Designing a nanobody against a phospholipid-binding protein from Lactobacillaceae

The target was a phospholipid-binding protein from Lactobacillaceae, and the chain used here may be only one domain of it. The binder was a nanobody, a single antibody domain that reaches its target mainly through three loops, CDR1, CDR2 and CDR3. Every structure and every binding outcome described here was computed; none was measured. Both chains were numbered sequentially from their first residue, so the nanobody numbers do not follow an antibody scheme.

Target sequence: MKIDIPVTNGYLPDKFGKHAADEFKRDGGPIRSFPITLTDVPAGTKTFAVTMIDHDAIPVGGFTWIHWVAANIDGSLTVIPENASLDPAIQMTYGKNSQGGHMVNNPDEALGTHYTGPMPPDKDHRYTTTVYALDDQLPLQDGFWLNELWDAMEGHVLAQATEVVLSRV

Starting nanobody: QVQLQESGGGLVQAGGSLRLSCAASAATISSYSMGWYRQAPGKERAAAAAAFLTGYIYAADSVKGRFTISRDNAKNTVYLQMNSLKPEDTAVYYCAAFRFGGGYKEYWGQGTQVTVSS

Folding the sequences together gives this model.
Amino acid sequence: MKIDIPVTNGYLPDKFGKHAADEFKRDGGPIRSFPITLTDVPAGTKTFAVTMIDHDAIPVGGFTWIHWVAANIDGSLTVIPENASLDPAIQMTYGKNSQGGHMVNNPDEALGTHYTGPMPPDKDHRYTTTVYALDDQLPLQDGFWLNELWDAMEGHVLAQATEVVLSRV
Amino acid sequence: QVQLQESGGGLVQAGGSLRLSCAASAATISSYSMGWYRQAPGKERAAAAAAFLTGYIYAADSVKGRFTISRDNAKNTVYLQMNSLKPEDTAVYYCAAFRFGGGYKEYWGQGTQVTVSS
């Protein structure tokens, strides 16, 4: 399985991060998810799960930053479309990102349970996106944690693919 | 709602020093990560130095050993001490305040010009 994320010279377009126009932000947070093109998806794939993380956030915030956690995305899709995180036509189970974690505790539930884009405050950061192809729907409810995704995926992962993109400071 | 005002910019000879000040009002800086950002002519704004709430002190490679960020919480002010200035340090310097939690709030000053003559 392969994934493709739109980049220019390795950089995520501004629409999906810190420098987005206000129409792509919610309360100052970039909320428009980028499209993900999927190829060579294994036969028997029923759902996808998506994670996006920033390890370069550890010095800044004290821990790895989780930007997106989603599960139970339709496994017949060949593209997870732009804005899929907020588009009600694209079914998924919404996991908590770091904005929704107890240490950060953003009161806006939507910002804590959807894609929130890169906002590196010190230098360009590397953002790691992984898509998992799964043989079943996972028994997860909205508001699940990344560790619960890991537990639920055990024994169900047919393939995974990872892409690292840059986002500018 | 934090309001930020930079001062201390100006014209300086290469090899010289400047100290920038960022006075904050309407909130205390002790609740924020604080940074100095700069925009050189024809370039995008980039971080020069930052003091994060975690205690992490960031300095860009181009300024390491020459620029020092510091806080004075009693004066509600952040400083950037700039030593051994080079012509390539010429830029508008902005003070910024930000934090995670409670929303995506960033506060910026109006900027102060620093010009380093060769």
């Amino acid at each position: 399985m392969k994934i493709d994320i739109p980049v220019t010279n390795g950089y995520l377009p501004d629409k999906f991060g810190k420098h987005a126009a206000d129409e792509f932000k919610r309360d100052g947070g970039p909320i428009r998810s980028f499209p993900i093109t999927l190829t060579d998806v294994p036969a028997g794939t029923k759902t996808f799960a998506v994670t996006m993380i920033d390890h370069d956030a550890i010095p800044v915030g004290g821990f790895t930053w989780i930007h997106w956690v989603a599960a139970n995305i339709d496994g017949s899709l060949t593209v997870i479309p732009e804005n899929a995180s907020l588009d009600p036509a694209i079914q998924m189970t919404y996991g908590k990102n770091s904005q929704g974690g107890h240490m950060v505790n953003n009161p806006d539930e939507a910002l804590g349970t959807h894609y929130t884009g890169p906002m590196p405050p010190d230098k360009d950061h590397r953002y790691t996106t992984t898509v998992y192809a799964l043989d079943d729907q996972l028994p997860l409810q909205d508001g699940f944690w990344l560790n619960e995704l890991w537990d639920a995926m055990e024994g169900h992962v047919l393939a995974q693919a990872t892409e690292v993109v840059l986002s500018r400071v | 709602q934090v309001q930020l005002q930079e001062s201390g910019g100006g014209l300086v000879q290469a090899g010289g020093s400047l100290r920038l000040s960022c006075a904050a009002s309407a909130a205390t800086i002790s609740s924020y990560s604080m940074g100095w950002y700069r925009q050189a002519p024809g370039k995008e704004r980039a971080a020069a130095a930052a003091a994060f709430l975690t205690g992490y002190i960031y300095a860009a490679d181009s300024v390491k050993g020459r620029f020092t960020i510091s806080r004075d919480n009693a004066k509600n002010t952040v400083y950037l001490q700039m030593n051994s200035l080079k012509p390539e340090d010429t830029a508008v310097y902005y003070c910024a305040a930000f934090r995670f939690g409670g929303g995506y709030k960033e506060y910026w000053g109006q900027g102060t010009q620093v010009t380093v003559s060769s």

The site on the target was built mostly from loops. Its nonpolar part included Pro59, Val60, Phe63, Trp65, Val104, Met119 and Pro121, and charged residues such as Asp27, Asp122, Lys123 and Arg168 lay around it.

In the starting model, the nanobody's CDR2 lay over target residues Pro59 to Gly61 and Pro121 to Lys123, while its CDR3 reached toward Trp65, Gln99 and Met119. Its framework helped too: the Tyr37 side chain hydrogen-bonded to the backbone of target Pro121, Glu44 formed a salt bridge with target Arg168, and Ala47 rested on target Asp122.

1. The first design carried one substitution in CDR3, tyrosine 104 to arginine. The tyrosine had packed against target Gly28, Gly29, Gln99, Leu111 and Met119, with hydrogen bonds to Gln99 and Thr116. The arginine version was predicted to bind worse, so the starting nanobody remained the best design so far. The model could not settle on a reliable placement for it. A likely reason is that a charged, flexible side chain was a poor substitute for an aromatic ring in a largely uncharged pocket.

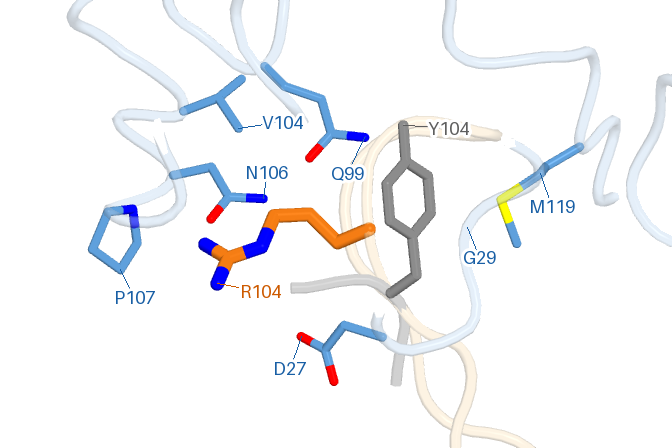
Tyrosine 104 to arginine, with the old side chain in gray, the new one in orange and target residues, including Gln99 and Met119, in blue. The close-ups each come from a single predicted structure, whose polar contacts are dashed; a bond that most other predictions lack is treated as absent in the text.

2. The next design changed phenylalanine 52 in CDR2 to leucine. The phenylalanine had packed on target Val60, Pro121 and Asp122. This substitution was expected to hurt binding, and it was not kept. No trustworthy pose emerged, so there were no new contacts to read. Leucine is also nonpolar, which suggests that the size or aromatic character of the ring mattered here, beyond simple greasiness.

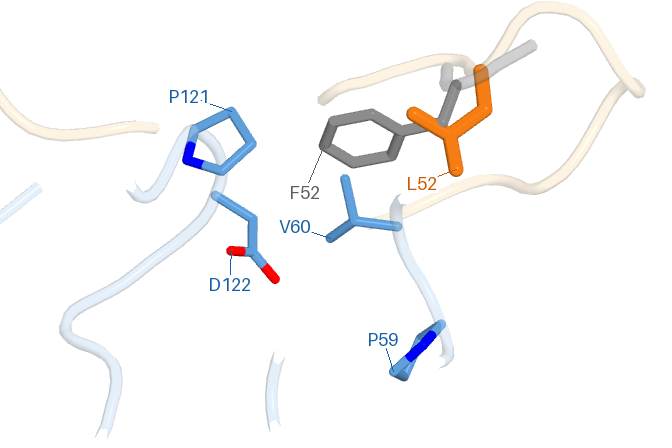
Phenylalanine 52 to leucine, laid onto the earlier design's pose, with target Pro59, Val60, Pro121 and Asp122.

3. Here tyrosine 56, also in CDR2, became alanine. The tyrosine had packed against target Pro59 and Val60. Predicted binding was weaker, and the starting nanobody stayed in place. Once again the model gave no dependable arrangement of the two chains. Alanine keeps only a single methyl group, so the loss of the ring's contact surface probably accounted for the drop.

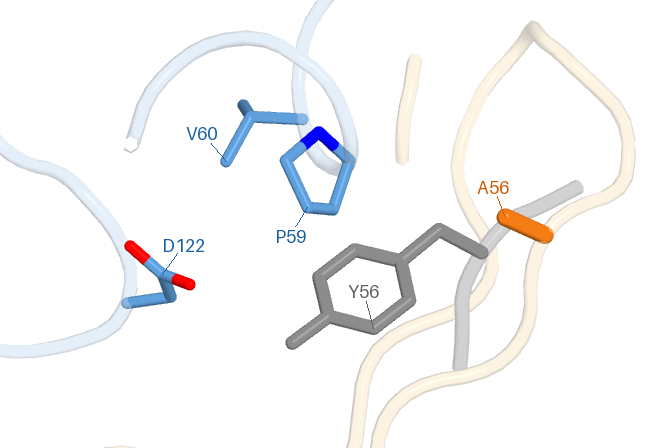
Tyrosine 56 to alanine, with target Pro59, Val60 and Asp122.

4. This design returned to phenylalanine 52, which touched target Val60, Pro121 and Asp122, and replaced it with threonine. It ranked worse in the predictions and was set aside. The complex was not modelled with confidence. Threonine is smaller and more polar than phenylalanine, and it presumably could not cover the same nonpolar surface. Together with the leucine result, this pointed to a preference for the aromatic ring.

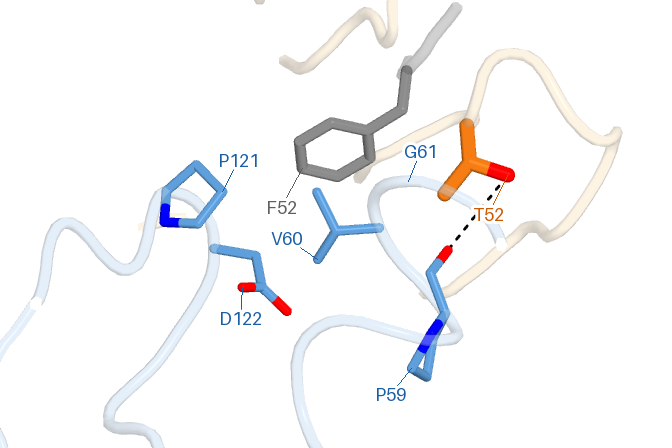
Phenylalanine 52 to threonine, with target Pro59, Val60, Gly61, Pro121 and Asp122.

5. Attention moved to CDR1, where serine 31 became aspartate. The serine had made no steady contact with the target. The substitution was predicted to be beneficial, and the aspartate was carried forward in a new best design so far. Aspartate 31 made no steady contact either. The one recorded gain lay elsewhere, where the nanobody's Tyr56 now also packed on target Asp122. The contacts do not show how residue 31 would have brought that about, so the cause stayed open.

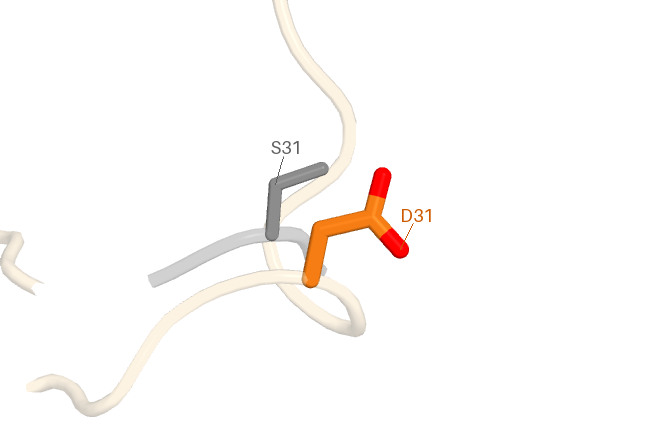
Serine 31 to aspartate, with no target residue close enough to be drawn.

6. Built on that design, the next substitution was phenylalanine 98 to tyrosine in CDR3. The phenylalanine had packed on target Pro121. The change was predicted to be deleterious, and phenylalanine 98 was retained. The new tyrosine only grazed Pro121. The two side chains differ by one hydroxyl group, so the added polarity may have suited this nonpolar contact less well.

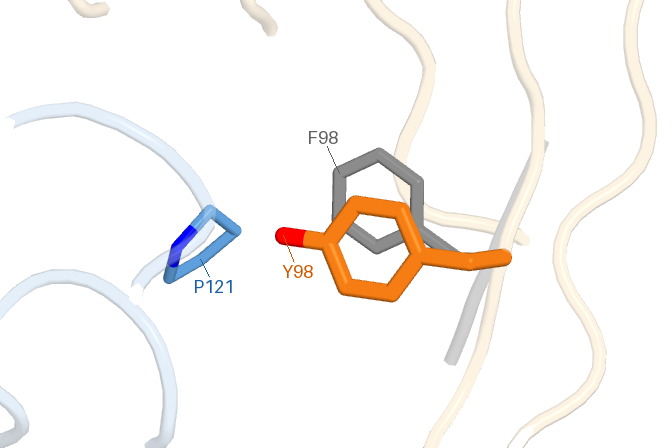
Phenylalanine 98 to tyrosine, with target Pro121.

7. Phenylalanine 100, further along CDR3, was changed to leucine. The phenylalanine had packed on target Val60, Gly61 and Trp65. This one was predicted to be neutral, ranking about level with its parent, and the best design so far was left unchanged. Leucine 100 kept its hold on Trp65 and exchanged the other two contacts for Phe63 and Val104. The likely reading is that this nonpolar pocket accepted either large nonpolar side chain.

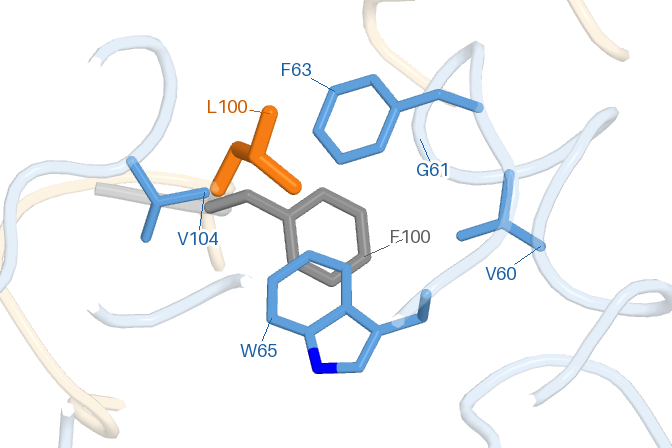
Phenylalanine 100 to leucine, with target Val60, Gly61, Phe63, Trp65 and Val104.

8. In CDR2, tyrosine 58 became arginine. The tyrosine had packed on target Asp122 and Lys123, and its side chain had hydrogen-bonded to the backbone of Asp122. The arginine design was predicted to bind far worse, and tyrosine 58 stayed. The model found no convincing pose. Arginine might have attracted Asp122, but it would also have faced the like charge of Lys123, and the aromatic ring was gone.

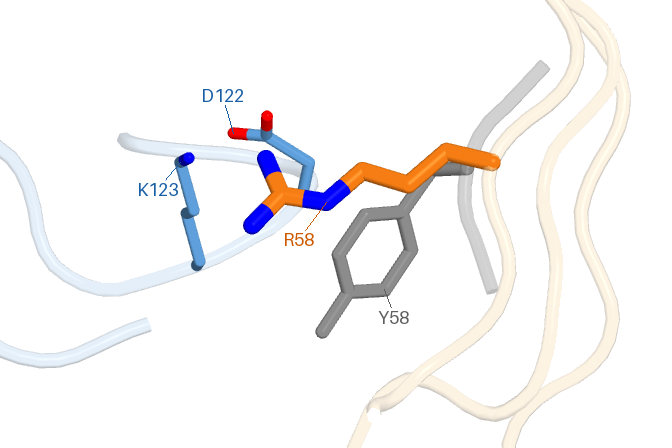
Tyrosine 58 to arginine, laid onto the earlier design's pose, with target Asp122 and Lys123.

9. Three substitutions came together in this design: serine 30 to arginine in CDR1, and phenylalanine 98 to tyrosine and glycine 101 to arginine in CDR3. Serine 30 had made no steady contact, phenylalanine 98 had packed on target Pro121, and glycine 101 had only brushed target Val104. The trio ranked better in the predictions, and all three were carried forward. Arginine 30 still made no steady contact, tyrosine 98 kept its packing on Pro121, and arginine 101 lightly touched Met103 and Val104. Elsewhere the backbone of Tyr104 gained a hydrogen bond to target Gln99 and Glu106 packed on Met119, while Phe100 lost Gly61. Since tyrosine 98 alone had ranked worse on this same parent, at least one arginine probably contributed, but the share of each was not separated.

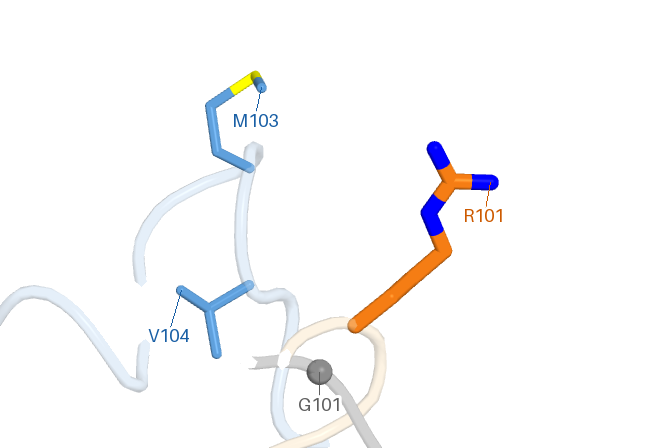
Glycine 101 to arginine, with target Met103 and Val104.

10. Glycine 103 in CDR3 was changed to phenylalanine. The glycine had touched the target through its backbone, which hydrogen-bonded to the backbone of Val104. Predicted binding was far weaker, and the glycine was kept. Phenylalanine 103 did find new partners, packing on target Gly29, Pro30, Gln99, Thr116 and Met119. In exchange, the backbone bonds of residues 102 and 103 to Val104 disappeared, as did that of Tyr104 to Gln99. A bulky side chain probably forced the loop out of its earlier position.

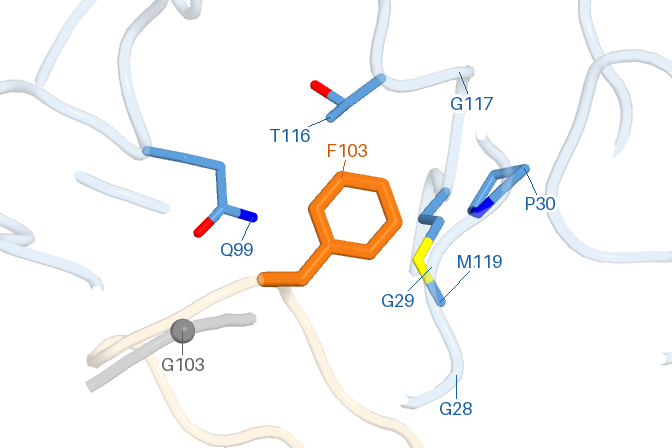
Glycine 103 to phenylalanine, with the old binder laid onto the new pose and target residues including Gln99, Thr116 and Met119.

11. Next door, glycine 102 became valine. This glycine also held the backbone of target Val104 through its own backbone. The valine was expected to hurt binding badly, and it was dropped. The model offered no reliable pose. Valine is much bulkier than glycine, so crowding at this close backbone contact was a plausible cause.

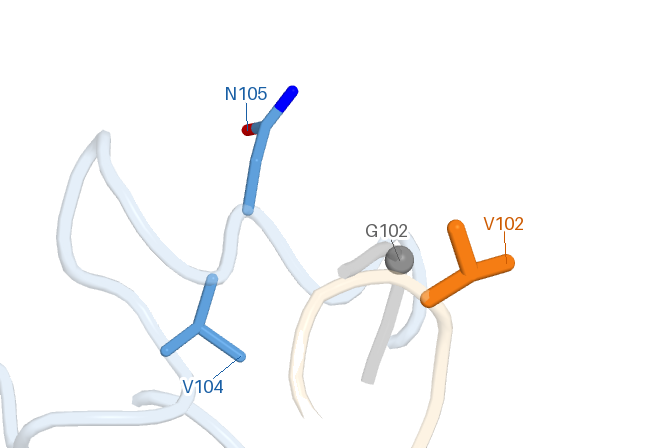
Glycine 102 to valine, with target Val104 and Asn105.

12. Another triple substitution followed in CDR3: phenylalanine 100 to alanine, arginine 101 to serine and tyrosine 104 to tryptophan. Phenylalanine 100 had packed on target Phe63, Trp65 and Val104; arginine 101 had brushed Met103 and Val104; tyrosine 104 had packed on Met119 and hydrogen-bonded to Gln99 through its backbone. The combination was predicted to bind worse, and none of it was kept. Alanine 100 scarcely reached Val104, and serine 101 touched the same residues as lightly as before. Tryptophan 104 kept both earlier contacts and added Pro121. The shrunken side chain at 100 was the clearest loss, though the three effects could not be separated.

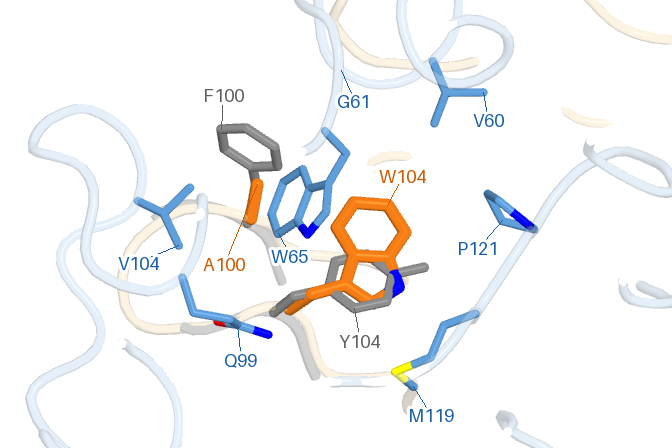
Tyrosine 104 to tryptophan and phenylalanine 100 to alanine, with target residues including Trp65, Gln99, Val104, Met119 and Pro121.

13. Lysine 105 was then changed to arginine. The lysine had formed a salt bridge with target Asp27. The swap was predicted to be neutral, and lysine 105 remained in the best design so far. Arginine 105 kept the salt bridge, packed on Asp27 and hydrogen-bonded to its backbone. Both side chains carry a positive charge, which probably explains why they were interchangeable opposite an aspartate.

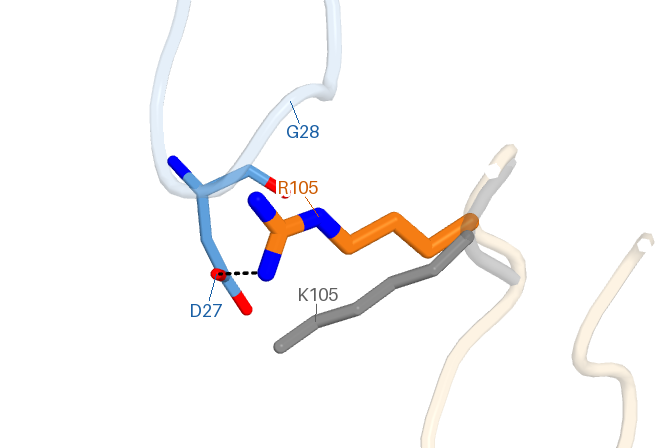
Lysine 105 to arginine, with target Asp27 and Gly28.

14. Glycine 102, with its backbone bond to target Val104, was tried again, this time as serine. The serine design ranked worse in the predictions, and the glycine stayed. The result was not obvious from the contacts: serine 102 preserved the bond, and the nanobody's Tyr37 and Ala47 gained packing on target Pro121 and Asp122. Perhaps even a small side chain was unwelcome here, but the contacts do not show why.

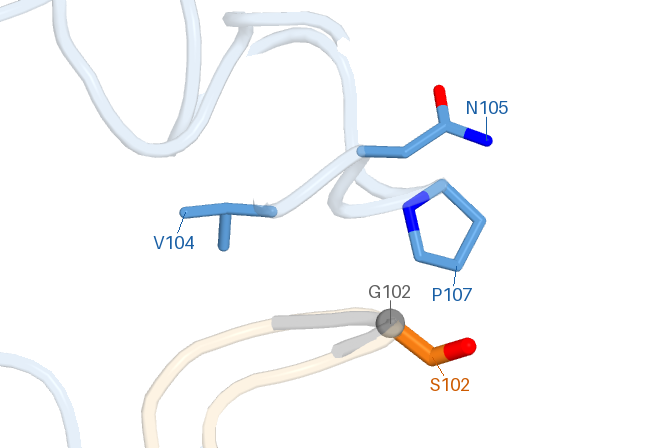
Glycine 102 to serine, with target Val104, Asn105 and Pro107.

15. Glycine 103 came up again as well, now changed to alanine. Its backbone had been bonded to that of target Val104. The alanine was predicted to be strongly deleterious, and it was rejected. Alanine 103 lost that bond and merely skimmed Asp27, Asn106 and Pro107. Nearby, Phe100 traded Trp65 for Val60, Tyr104 lost its backbone bond to Gln99, and Glu106 no longer packed on Met119. Alanine adds only a methyl group, which suggests that there was very little room at this position.

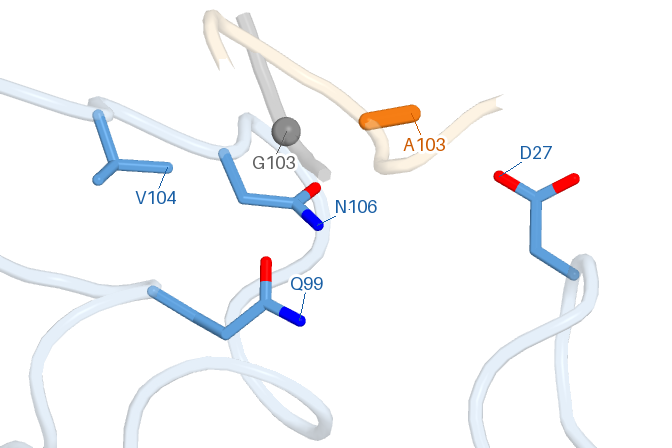
Glycine 103 to alanine, with target Asp27, Gln99, Val104 and Asn106.

16. Tyrosine 58, which packed on target Asp122 and Lys123, was changed to aspartate. This design was predicted to bind far worse, and the tyrosine was retained. No credible pose was obtained. Aspartate might have attracted Lys123, but it would have been repelled by Asp122. With arginine also far worse, the pair of opposite charges seemed better served by an uncharged aromatic side chain.

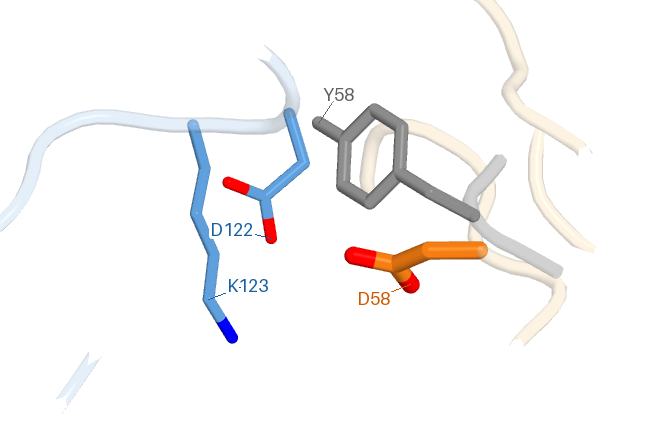
Tyrosine 58 to aspartate, with target Asp122 and Lys123.

17. The following design combined threonine 54 to glutamine and tyrosine 56 to tryptophan in CDR2 with glutamate 106 to aspartate in CDR3. The threonine side chain had hydrogen-bonded to the backbone of target Pro59 and Val60 and packed on Gly61. The tyrosine had packed on Pro59, Val60 and Asp122, with a hydrogen bond to Asp122. The glutamate had formed a salt bridge with Lys18 and packed on Met119. Together they were expected to hurt binding severely, and all three were discarded. The model lost its confident placement. Each substitution altered the size of a side chain already in contact, but the blame could not be divided among them.

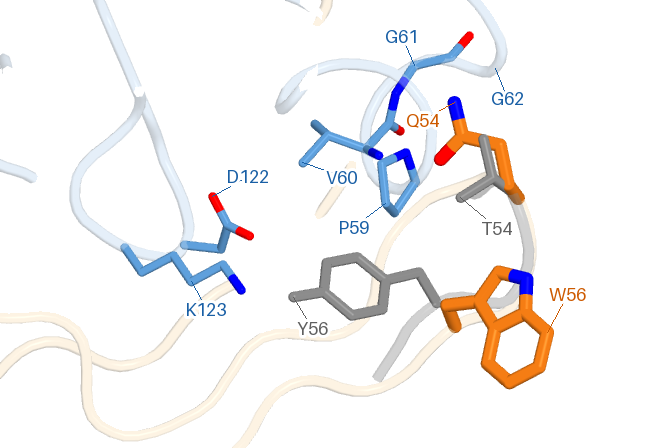
Tyrosine 56 to tryptophan and threonine 54 to glutamine, laid onto the earlier design's pose, with target residues including Pro59, Val60, Gly61 and Asp122.

18. Tyrosine 104 was changed to proline. The tyrosine had packed on target Met119 and hydrogen-bonded to Gln99 through its backbone. Predicted binding was stronger, and the proline was carried forward in a new best design so far. Proline 104 packed on Trp65 and Gln99, and Phe100 regained Gly61, while the earlier backbone bond and the Met119 contact were lost. A compact nonpolar side chain beside Trp65 may have helped, though the contacts alone do not settle why this exchange paid off.

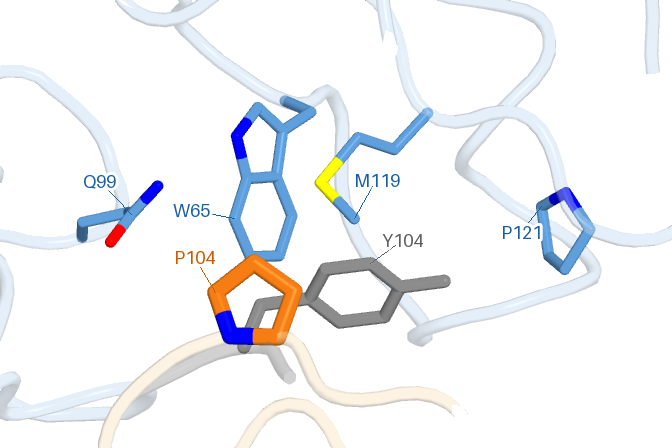
Tyrosine 104 to proline, with target Trp65, Gln99, Met119 and Pro121.

That proline design was the overall best. It differed from the starting nanobody by arginine 30, aspartate 31, tyrosine 98, arginine 101 and proline 104, and it was predicted to bind far better than the start. Confidence in its modelled interface was moderate.

Final nanobody: QVQLQESGGGLVQAGGSLRLSCAASAATIRDYSMGWYRQAPGKERAAAAAAFLTGYIYAADSVKGRFTISRDNAKNTVYLQMNSLKPEDTAVYYCAAYRFRGGPKEYWGQGTQVTVSS

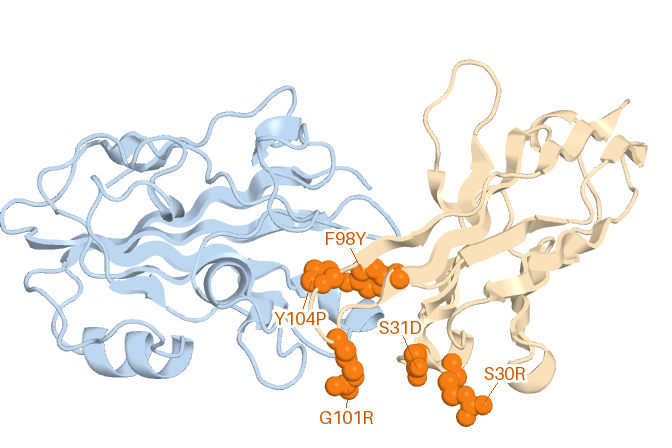
The whole final complex, with the target in pale blue, the binder in pale orange and the side chains that differ from the start shown as orange spheres.

What did this target want from a binder? In CDR2, the predictions favored aromatic side chains. Phenylalanine 52 covered target Val60, Pro121 and Asp122, and neither leucine nor threonine replaced it well. Tyrosine 56 served Pro59, Val60 and Asp122; alanine was worse, and tryptophan was tried only in a losing trio. Tyrosine 58 sat over Asp122 and Lys123, where either charge was strongly disfavored. Threonine 54, bonded to the backbone of Pro59 and Val60, was best left alone, although its replacement was never tested singly.

In CDR3, position 100 called for a large nonpolar side chain against Trp65 and its neighbors: leucine matched phenylalanine, while alanine appeared only in a weaker combination. Positions 102 and 103 favored glycine, since every side chain tried there ranked worse. Position 104 favored proline over tyrosine in the improved design; arginine had failed in the starting one, and tryptophan was never isolated. Position 105 needed a positive charge facing Asp27, and glutamate 106 suited Lys18, though its shorter relative was tested only alongside other changes.

Some gains came with little contact to explain them. Aspartate 31 helped on its own, while arginines 30 and 101 were favored only as part of a set with tyrosine 98, which had looked unfavorable alone. The framework contacts from Tyr37, Glu44 and Ala47 were never varied, so keeping them was the cautious choice. Above all, the predictions advised against shrinking the CDR2 aromatics, placing a charge at position 58, or adding bulk to the glycines that lay against Val104.